# Nanobody design against a Pyrodictiaceae MoaD/ThiS family protein

Target, a MoaD/ThiS family protein from Pyrodictiaceae: MSSCNTVWCLVLPRVKVVLFAVFREVAGWREKEVYVEDNVTVGELVDRILRDNPKLREVVEELRQKGFDYIVLVNGRHVDYLENRWNYILREGDRIAILPPAGGG

Starting nanobody (VHH), numbered sequentially along the chain: QVQLVESGGGLVQPGGRLRLSCAASGFTIPILYMQWYRQSPGTERELVAAIVIAEPVTDYGDSVKGRFTISRDNAKTTVYLEMNSLKPEDTATYYCSADTSLGDYWGRGTQVTVSS

Predicted structure:
């Protein structure tokens, strides 16, 4: 019983991570459901995503060298507008969108 | 009652243009992004275009980049798909979809046929 089909898995927060545009392209996936431990923050989740997806991390680093940063939305709200910002604790059903910066054109 | 209603499909000649619309209504929680998928008989649905509602970020399938443009109205309840330089390969049923924290919602689709 190592799968998340048990009653134990039903109590862990499950979130959906969604990638757009160049981030989707380089990561090779659009959406992933992620089970997170209690008290995992949005910042920790994003760090995990970048660590697990080296080509995505490379593109993020290139953007930062050019003075651009990626955008994170939690349930449609920019992380900078959350009360706890990057320390927002993830909850069951949260949608986390990771987007390249707008207007990069 | 949640609804996504597509319109603007039809028959058009190769090289032609169409504009699809998708009107969203009845949503009681925020829509996070809206998207167009398409499907031909015997194939899986493929991403055509997506737009984030809160940010001006778009995404496109490789086969339509440079030819199709997704946009939204200022009220953020309707998204559009401008389709230019249409090819027979673009013939499909085009579906609108809206993602929320409660799940994905789909319209019934609109037919686009590109034929001489």
């Amino acid at each position: 019983m190592s799968s998340c089909n048990t009653v134990w898995c039903l109590v862990l927060p499950r979130v959906k991570v969604v990638l757009f545009a160049v981030f989707r392209e380089v990561a090779g996936w659009r959406e992933k459901e992620v089970y997170v431990e209690d008290n995992v923050t949005v910042g920790e989740l994003v760090d995990r995503i970048l660590r697990d997806n080296p080509k995505l991390r490379e593109v993020v680093e290139e953007l930062r060298q050019k003075g651009f940063d990626y955008i994170v939305l939690v349930n449609g709200r920019h992380v900078d507008y959350l009360e706890n910002r990057w320390n927002y604790i993830l909850r069951e059903g949260d949608r986390i969108a990771i987007l390249p910066p707008a207007g990069g054109g | 009652q949640v609804q996504l209603v597509e319109s603007g499909g039809g028959l058009v000649q190769p090289g032609g243009r169409l504009r699809l619309s998708c009107a969203a209504s009845g949503f009681t929680i925020p829509i996070l992004y809206m998207q167009w998928y398409r499907q031909s008989p015997g194939t899986e649905r493929e991403l055509v275009a997506a737009i984030v509602i809160a940010e001006p970020v778009t995404d496109y399938g490789d086969s339509v980049k440079g030819r199709f443009t997704i946009s939204r109205d200022n009220a953020k309840t309707t998204v559009y798909l401008e389709m230019n330089s249409l090819k027979p390969e673009d013939t499909a049923t085009y579906y609108c979809s809206a993602d929320t924290s409660l799940g994905d919602y789909w319209g019934r689709g609109t037919q686009v046929t590109v034929s001489s």

All structures and effects on binding described here come from computational prediction, not from laboratory measurement.

## Positions 59 and 99 and nearby loop residues

The D59A+S101T mutant is expected to be a much weaker binder than the parent sequence, which is the starting nanobody. Binder D59, in CDR2, rests against target F20, A21 and R24, hydrogen-bonds to the A21 backbone and forms a salt bridge with R24, although it also lies near the like charge of target E25. Binder S101, in CDR3, only grazes target N75, G93 and R95. The mutant has no reliable modelled pose. Alanine can make neither the hydrogen bond nor the salt bridge, so D59A is the likelier cause, but the mutations are not separated.

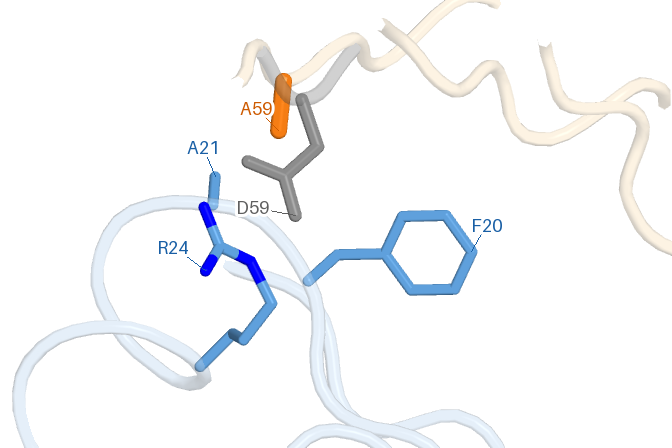
D59A laid onto the parent's pose near target F20, A21 and R24, with the old side chain gray, the new one orange and target residues blue. The close-ups each come from a single predicted structure, whose polar contacts are dashed; a bond that most other predictions lack is treated as absent in the text.

D99S+S101G is predicted to be very harmful. In the parent sequence, binder D99 in CDR3 pairs its negative charge with K16 and R95, both on target strands. Serine cannot form those salt bridges, and glycine at 101 may also loosen the loop. The prediction settles on no clear binding arrangement.

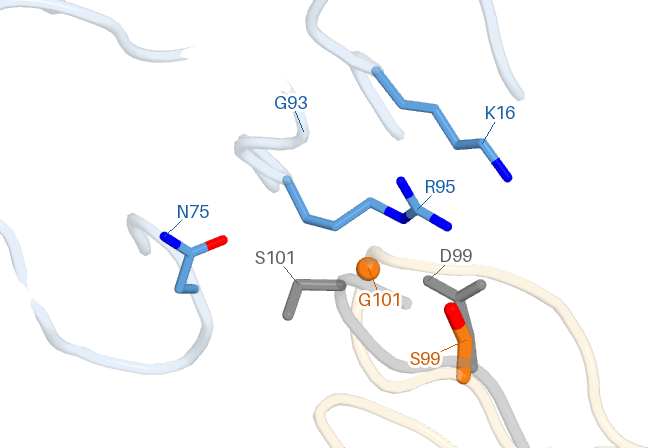
D99S+S101G placed on the parent's pose, with target K16, N75, G93 and R95.

With P56A+D99Y, the nanobody is expected to bind far more weakly. Binder P56, in CDR2, makes only glancing contact with target A102, though proline may help shape the loop. Tyrosine at 99 puts a bulky, neutral ring where a small anion meets target K16 and R95. That lost charge is a plausible cause, but no dependable pose is available to show it.

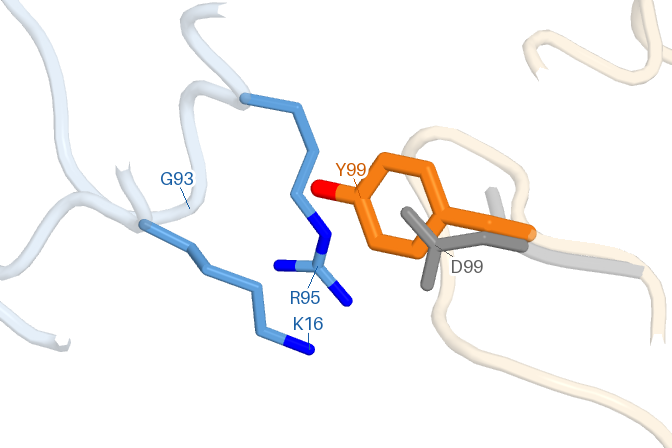
D99Y overlaid on the parent's pose beside target K16, G93 and R95.

The prediction for D59Q+D99E is that it is strongly harmful, although both mutations are chemically mild. Glutamine at binder position 59 can still hydrogen-bond but has no charge to offer target R24. Glutamate at 99 keeps the charge that suits target K16 and R95, but holds it one carbon farther out. The complex cannot be modelled with confidence, and either the lost charge or the altered reach could be responsible.

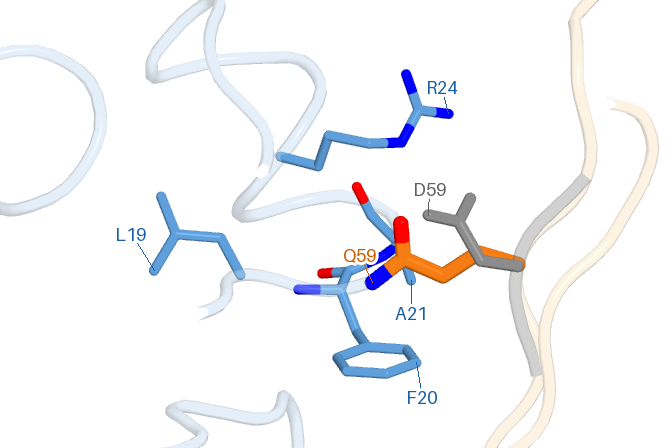
D59Q set on the parent's pose, with target L19, F20, A21 and R24.

D99S alone is expected to make a much weaker binder. This single mutation is enough to leave the nanobody without a trustworthy pose, so the result of D99S+S101G needs no contribution from the glycine. Serine is small and polar but uncharged, which suggests that the salt bridges from binder D99 to target K16 and R95 help anchor CDR3.

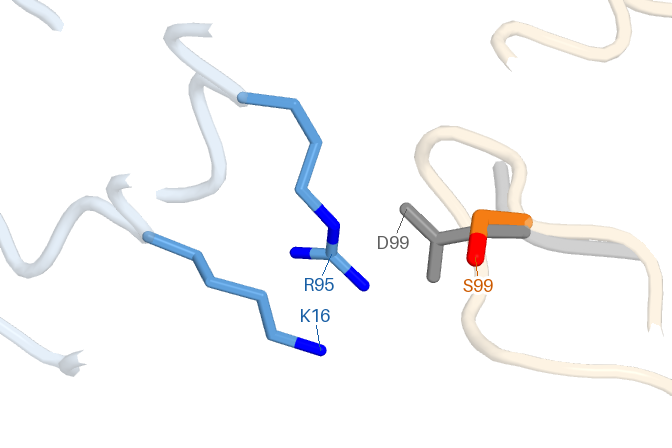
D99S superimposed on the parent's pose next to target K16 and R95.

D59A+T100S is predicted to be highly harmful. Binder T100, in CDR3, hydrogen-bonds to target R95 through a backbone interaction that serine should in principle be able to keep. Alanine at 59 removes the carboxylate that engages target A21 and R24. The mutant has no well-defined pose, and because both D59A mutants behave this way with different, conservative partners, suspicion falls on the shared mutation.

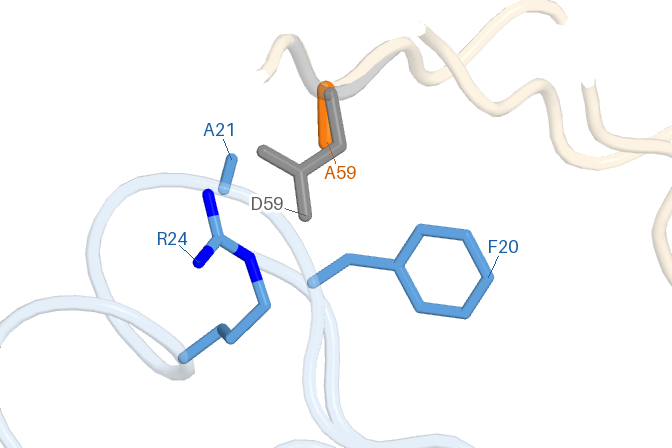
D59A shown on the parent's pose with target F20, A21 and R24.

A much weaker binder is expected from P56V+D59Y. Valine at binder position 56 gives up the rigidity of proline near target A102. Tyrosine at 59 could in principle stack against target F20 or R24, but it lacks aspartate's charge and needs considerably more room. No convincing pose emerges, so there is no sign that aromatic packing can replace the polar contacts.

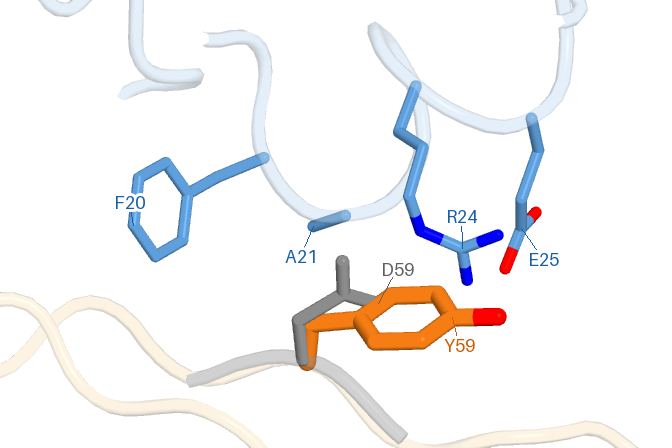
D59Y modelled onto the parent's pose among target F20, A21, R24 and E25.

D59V+S101D is likewise predicted to be very harmful. Valine is close to aspartate in size but can neither hydrogen-bond to the target A21 backbone through its side chain nor pair with R24. The new aspartate at binder position 101 might seem to suit nearby target R95, yet it also adds negative charge close to binder D99 and D104. The placement of the nanobody is uncertain, and any benefit from the added acid is not apparent.

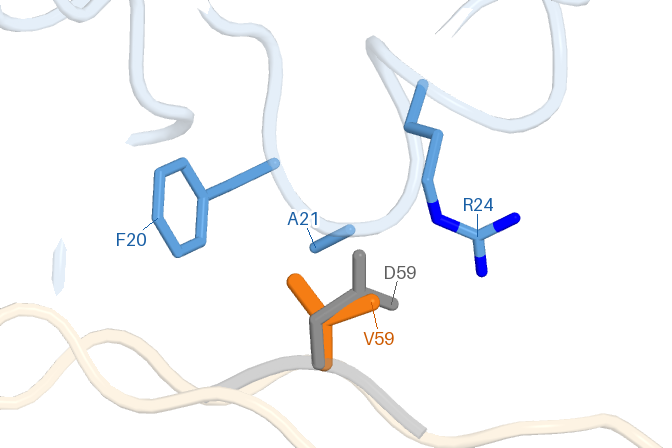
D59V laid over the parent's pose, with target F20, A21 and R24.

## Position 33 in CDR1

The Y33F+L102I mutant is expected to be a weaker binder. Binder Y33 lies against V18 and F20 on a target strand and hydrogen-bonds to target E31. Phenylalanine keeps the packing but, lacking the hydroxyl, loses the hydrogen bond. At binder position 102 in CDR3, isoleucine brushes target R95 just as leucine does, while elsewhere binder E55 loses contact with target I71. Giving up the hydrogen bond with no new packing in return is a reasonable explanation, though Y33F is not tested alone.

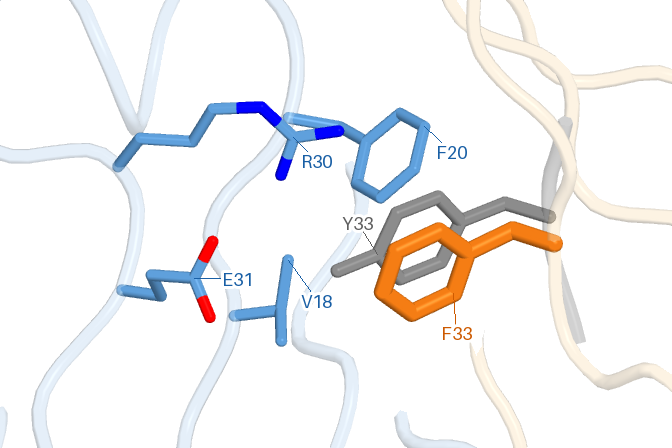
Y33F with target V18, F20, R30 and E31.

Y33K+D59L is predicted to be severely harmful. Lysine at binder position 33 could conceivably reach target E31, but it replaces the ring on target V18 and F20 with a flexible, charged chain. Leucine at 59 resembles aspartate in shape and has none of its polar chemistry for target A21 and R24. With no reliable pose, the effect cannot be divided between them.

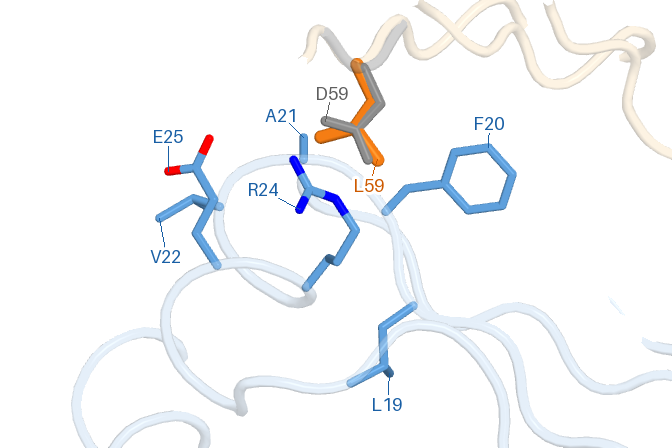
D59L placed on the parent's pose near target L19, F20, A21, V22, R24 and E25.

## The CDR2 tip and the edge of CDR3

A54V is predicted to be harmless, with no clear gain either. At this CDR2 position, both alanine and valine only skim target L73 and G76. The extra methyl groups apparently find nothing to fill, and the parent sequence stays as it is.

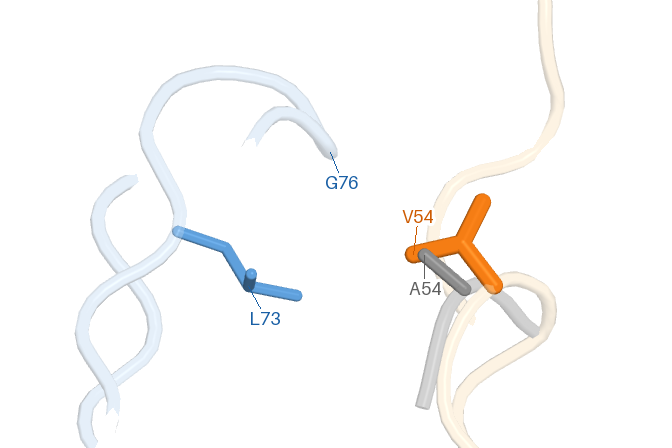
A54V beside target L73 and G76.

The E55V mutant is expected to be a stronger binder and becomes the new parent sequence. Binder E55, in CDR2, lies against target I71, L73 and L99, a hydrophobic patch that gives its carboxylate no charged partner. Valine touches L73 and L99 only lightly, while neighbouring binder V57 gains contact with target F20. Since position 55 itself packs less than before, the benefit probably comes from taking a charge off a nonpolar surface, perhaps helped by a small settling of the loop.

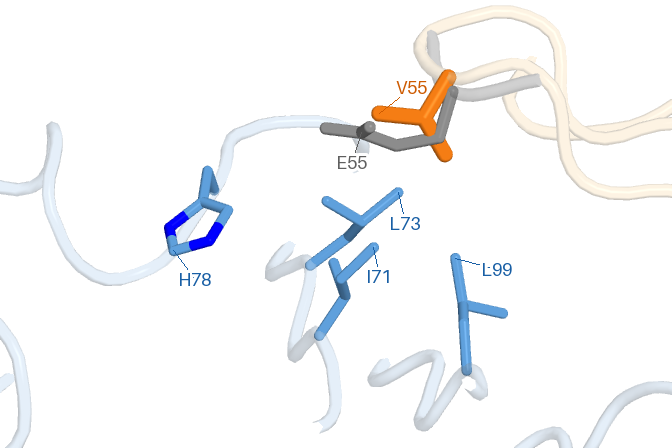
E55V with target I71, L73, H78 and L99.

On the E55V parent sequence, L102V is predicted to be harmless but no more than that, and it is not carried forward. Leucine and valine at binder position 102 both have only marginal contact with target R95. Nearby, binder D104 gains a salt bridge to R95 while binder D99 loses its bridge to target K16. These changes may roughly cancel.

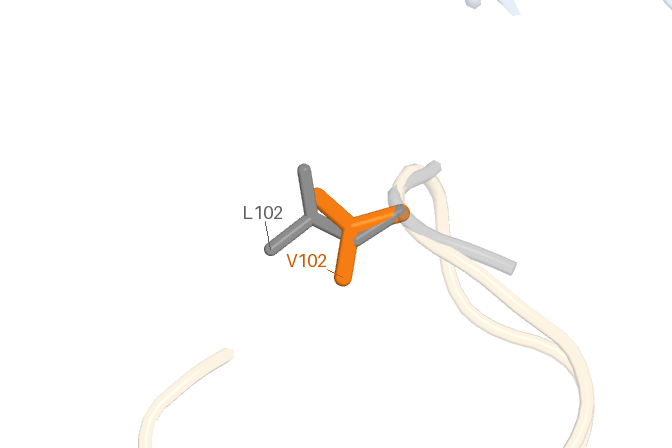
L102V, with no target residue close enough to be drawn.

## Binder side chains facing the target's strands

L32F+V57K is expected to give a far weaker binder than the E55V parent sequence. Binder L32, in CDR1, sits against target N75 and R95, where a rigid phenyl ring may not fit. Binder V57 contacts target F20, L99 and A102, so lysine brings a charge onto a hydrophobic surface. The mutant cannot be placed on the target with confidence, and either mutation could account for that.

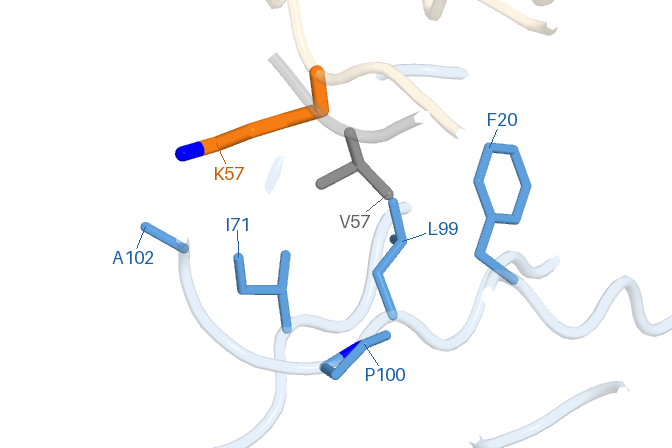
V57K near target F20, I71, L99, P100 and A102.

I29V+Y33W is predicted to be very helpful, and both mutations join E55V in the parent sequence. Binder position 29, in CDR1, has no consistent target contact as either isoleucine or valine. Tryptophan at 33 keeps the packing on target V18 and F20 and extends it to R95 and A97, while giving up tyrosine's hydrogen bond to E31. Elsewhere, binder D104 gains a salt bridge with target R95, and binder V57 loses contact with target F20.

The broader ring is the likely source of the gain, although an indirect effect of I29V cannot be excluded. Phenylalanine also loses the E31 hydrogen bond but covers no new surface, so the comparison suggests that this bond is expendable when added packing makes up for it.

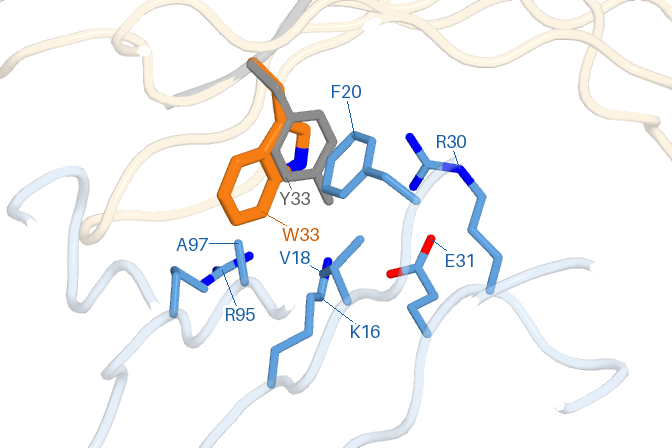
Y33W with target K16, V18, F20, R30, E31, R95 and A97.

Adding V52L to this parent sequence is expected to produce a much weaker binder. Leucine at this CDR2 position still contacts target F20 and L99, as valine does, but the nanobody shifts on the target. Binder W33 loses its packing on target F20 and A97, and binder P56 comes away from target A102. The longer side chain appears to act as a wedge in a space that valine already fills, and the mutation is not kept.

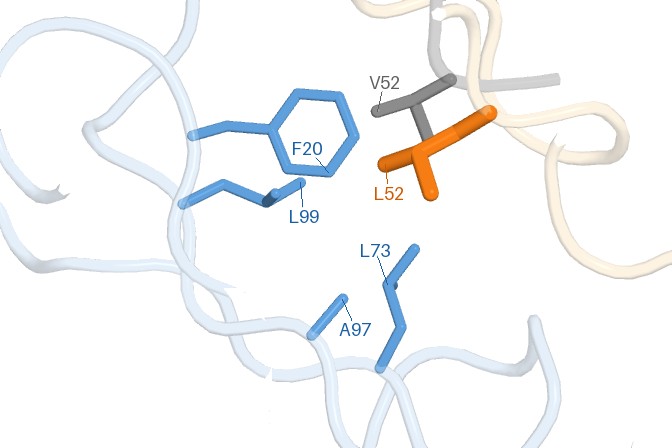
V52L with target F20, L73, A97 and L99.

## The resulting design and the target's preferences

The best design carries I29V+Y33W+E55V. It has a confidently modelled interface and is expected to be a much stronger binder than the starting nanobody.

Final sequence: QVQLVESGGGLVQPGGRLRLSCAASGFTVPILWMQWYRQSPGTERELVAAIVIAVPVTDYGDSVKGRFTISRDNAKTTVYLEMNSLKPEDTATYYCSADTSLGDYWGRGTQVTVSS

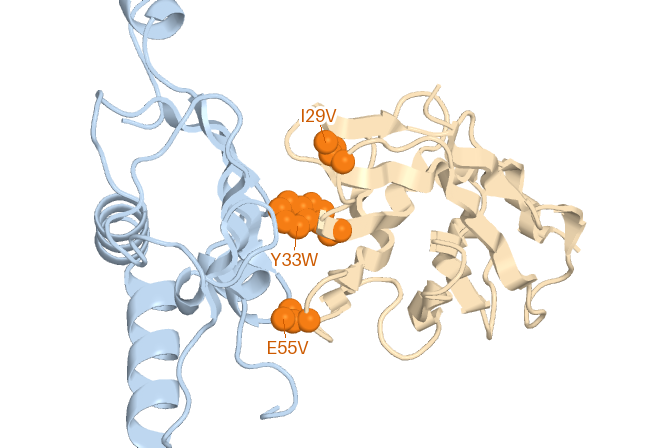
The whole final complex, with the target pale blue, the binder pale orange and the side chains that differ from the start as orange spheres.

The predictions favor a hydrophobic centre over target V18, F20, A97 and L99, with side chains matched to the available space. That means a large aromatic at binder position 33, best tryptophan among those tried, and compact valines at 52 and 57. At 55, near target L73 and L99, they prefer valine to glutamate. Binder positions 54 and 102 are peripheral and tolerate valine without gain.

On either side of this centre, the predictions favor short acidic side chains facing the target's basic residues. Binder D99 pairs with target K16 and R95, joined by D104 in the final design, and binder D59 engages target R24 and the A21 backbone. The evidence is direct for D99. For D59, every replacement fares badly, but always alongside another mutation. The modelled interface also retains binder L32 on target N75 and R95, binder Q35 and L47 at target R30, and binder K65 paired with target E25, though none is tested alone.

The changes to avoid, by these predictions, are replacing binder D59 or D99, lengthening the side chain at 52, dropping the hydroxyl at 33 without adding packing, and putting charge against the target's hydrophobic patch.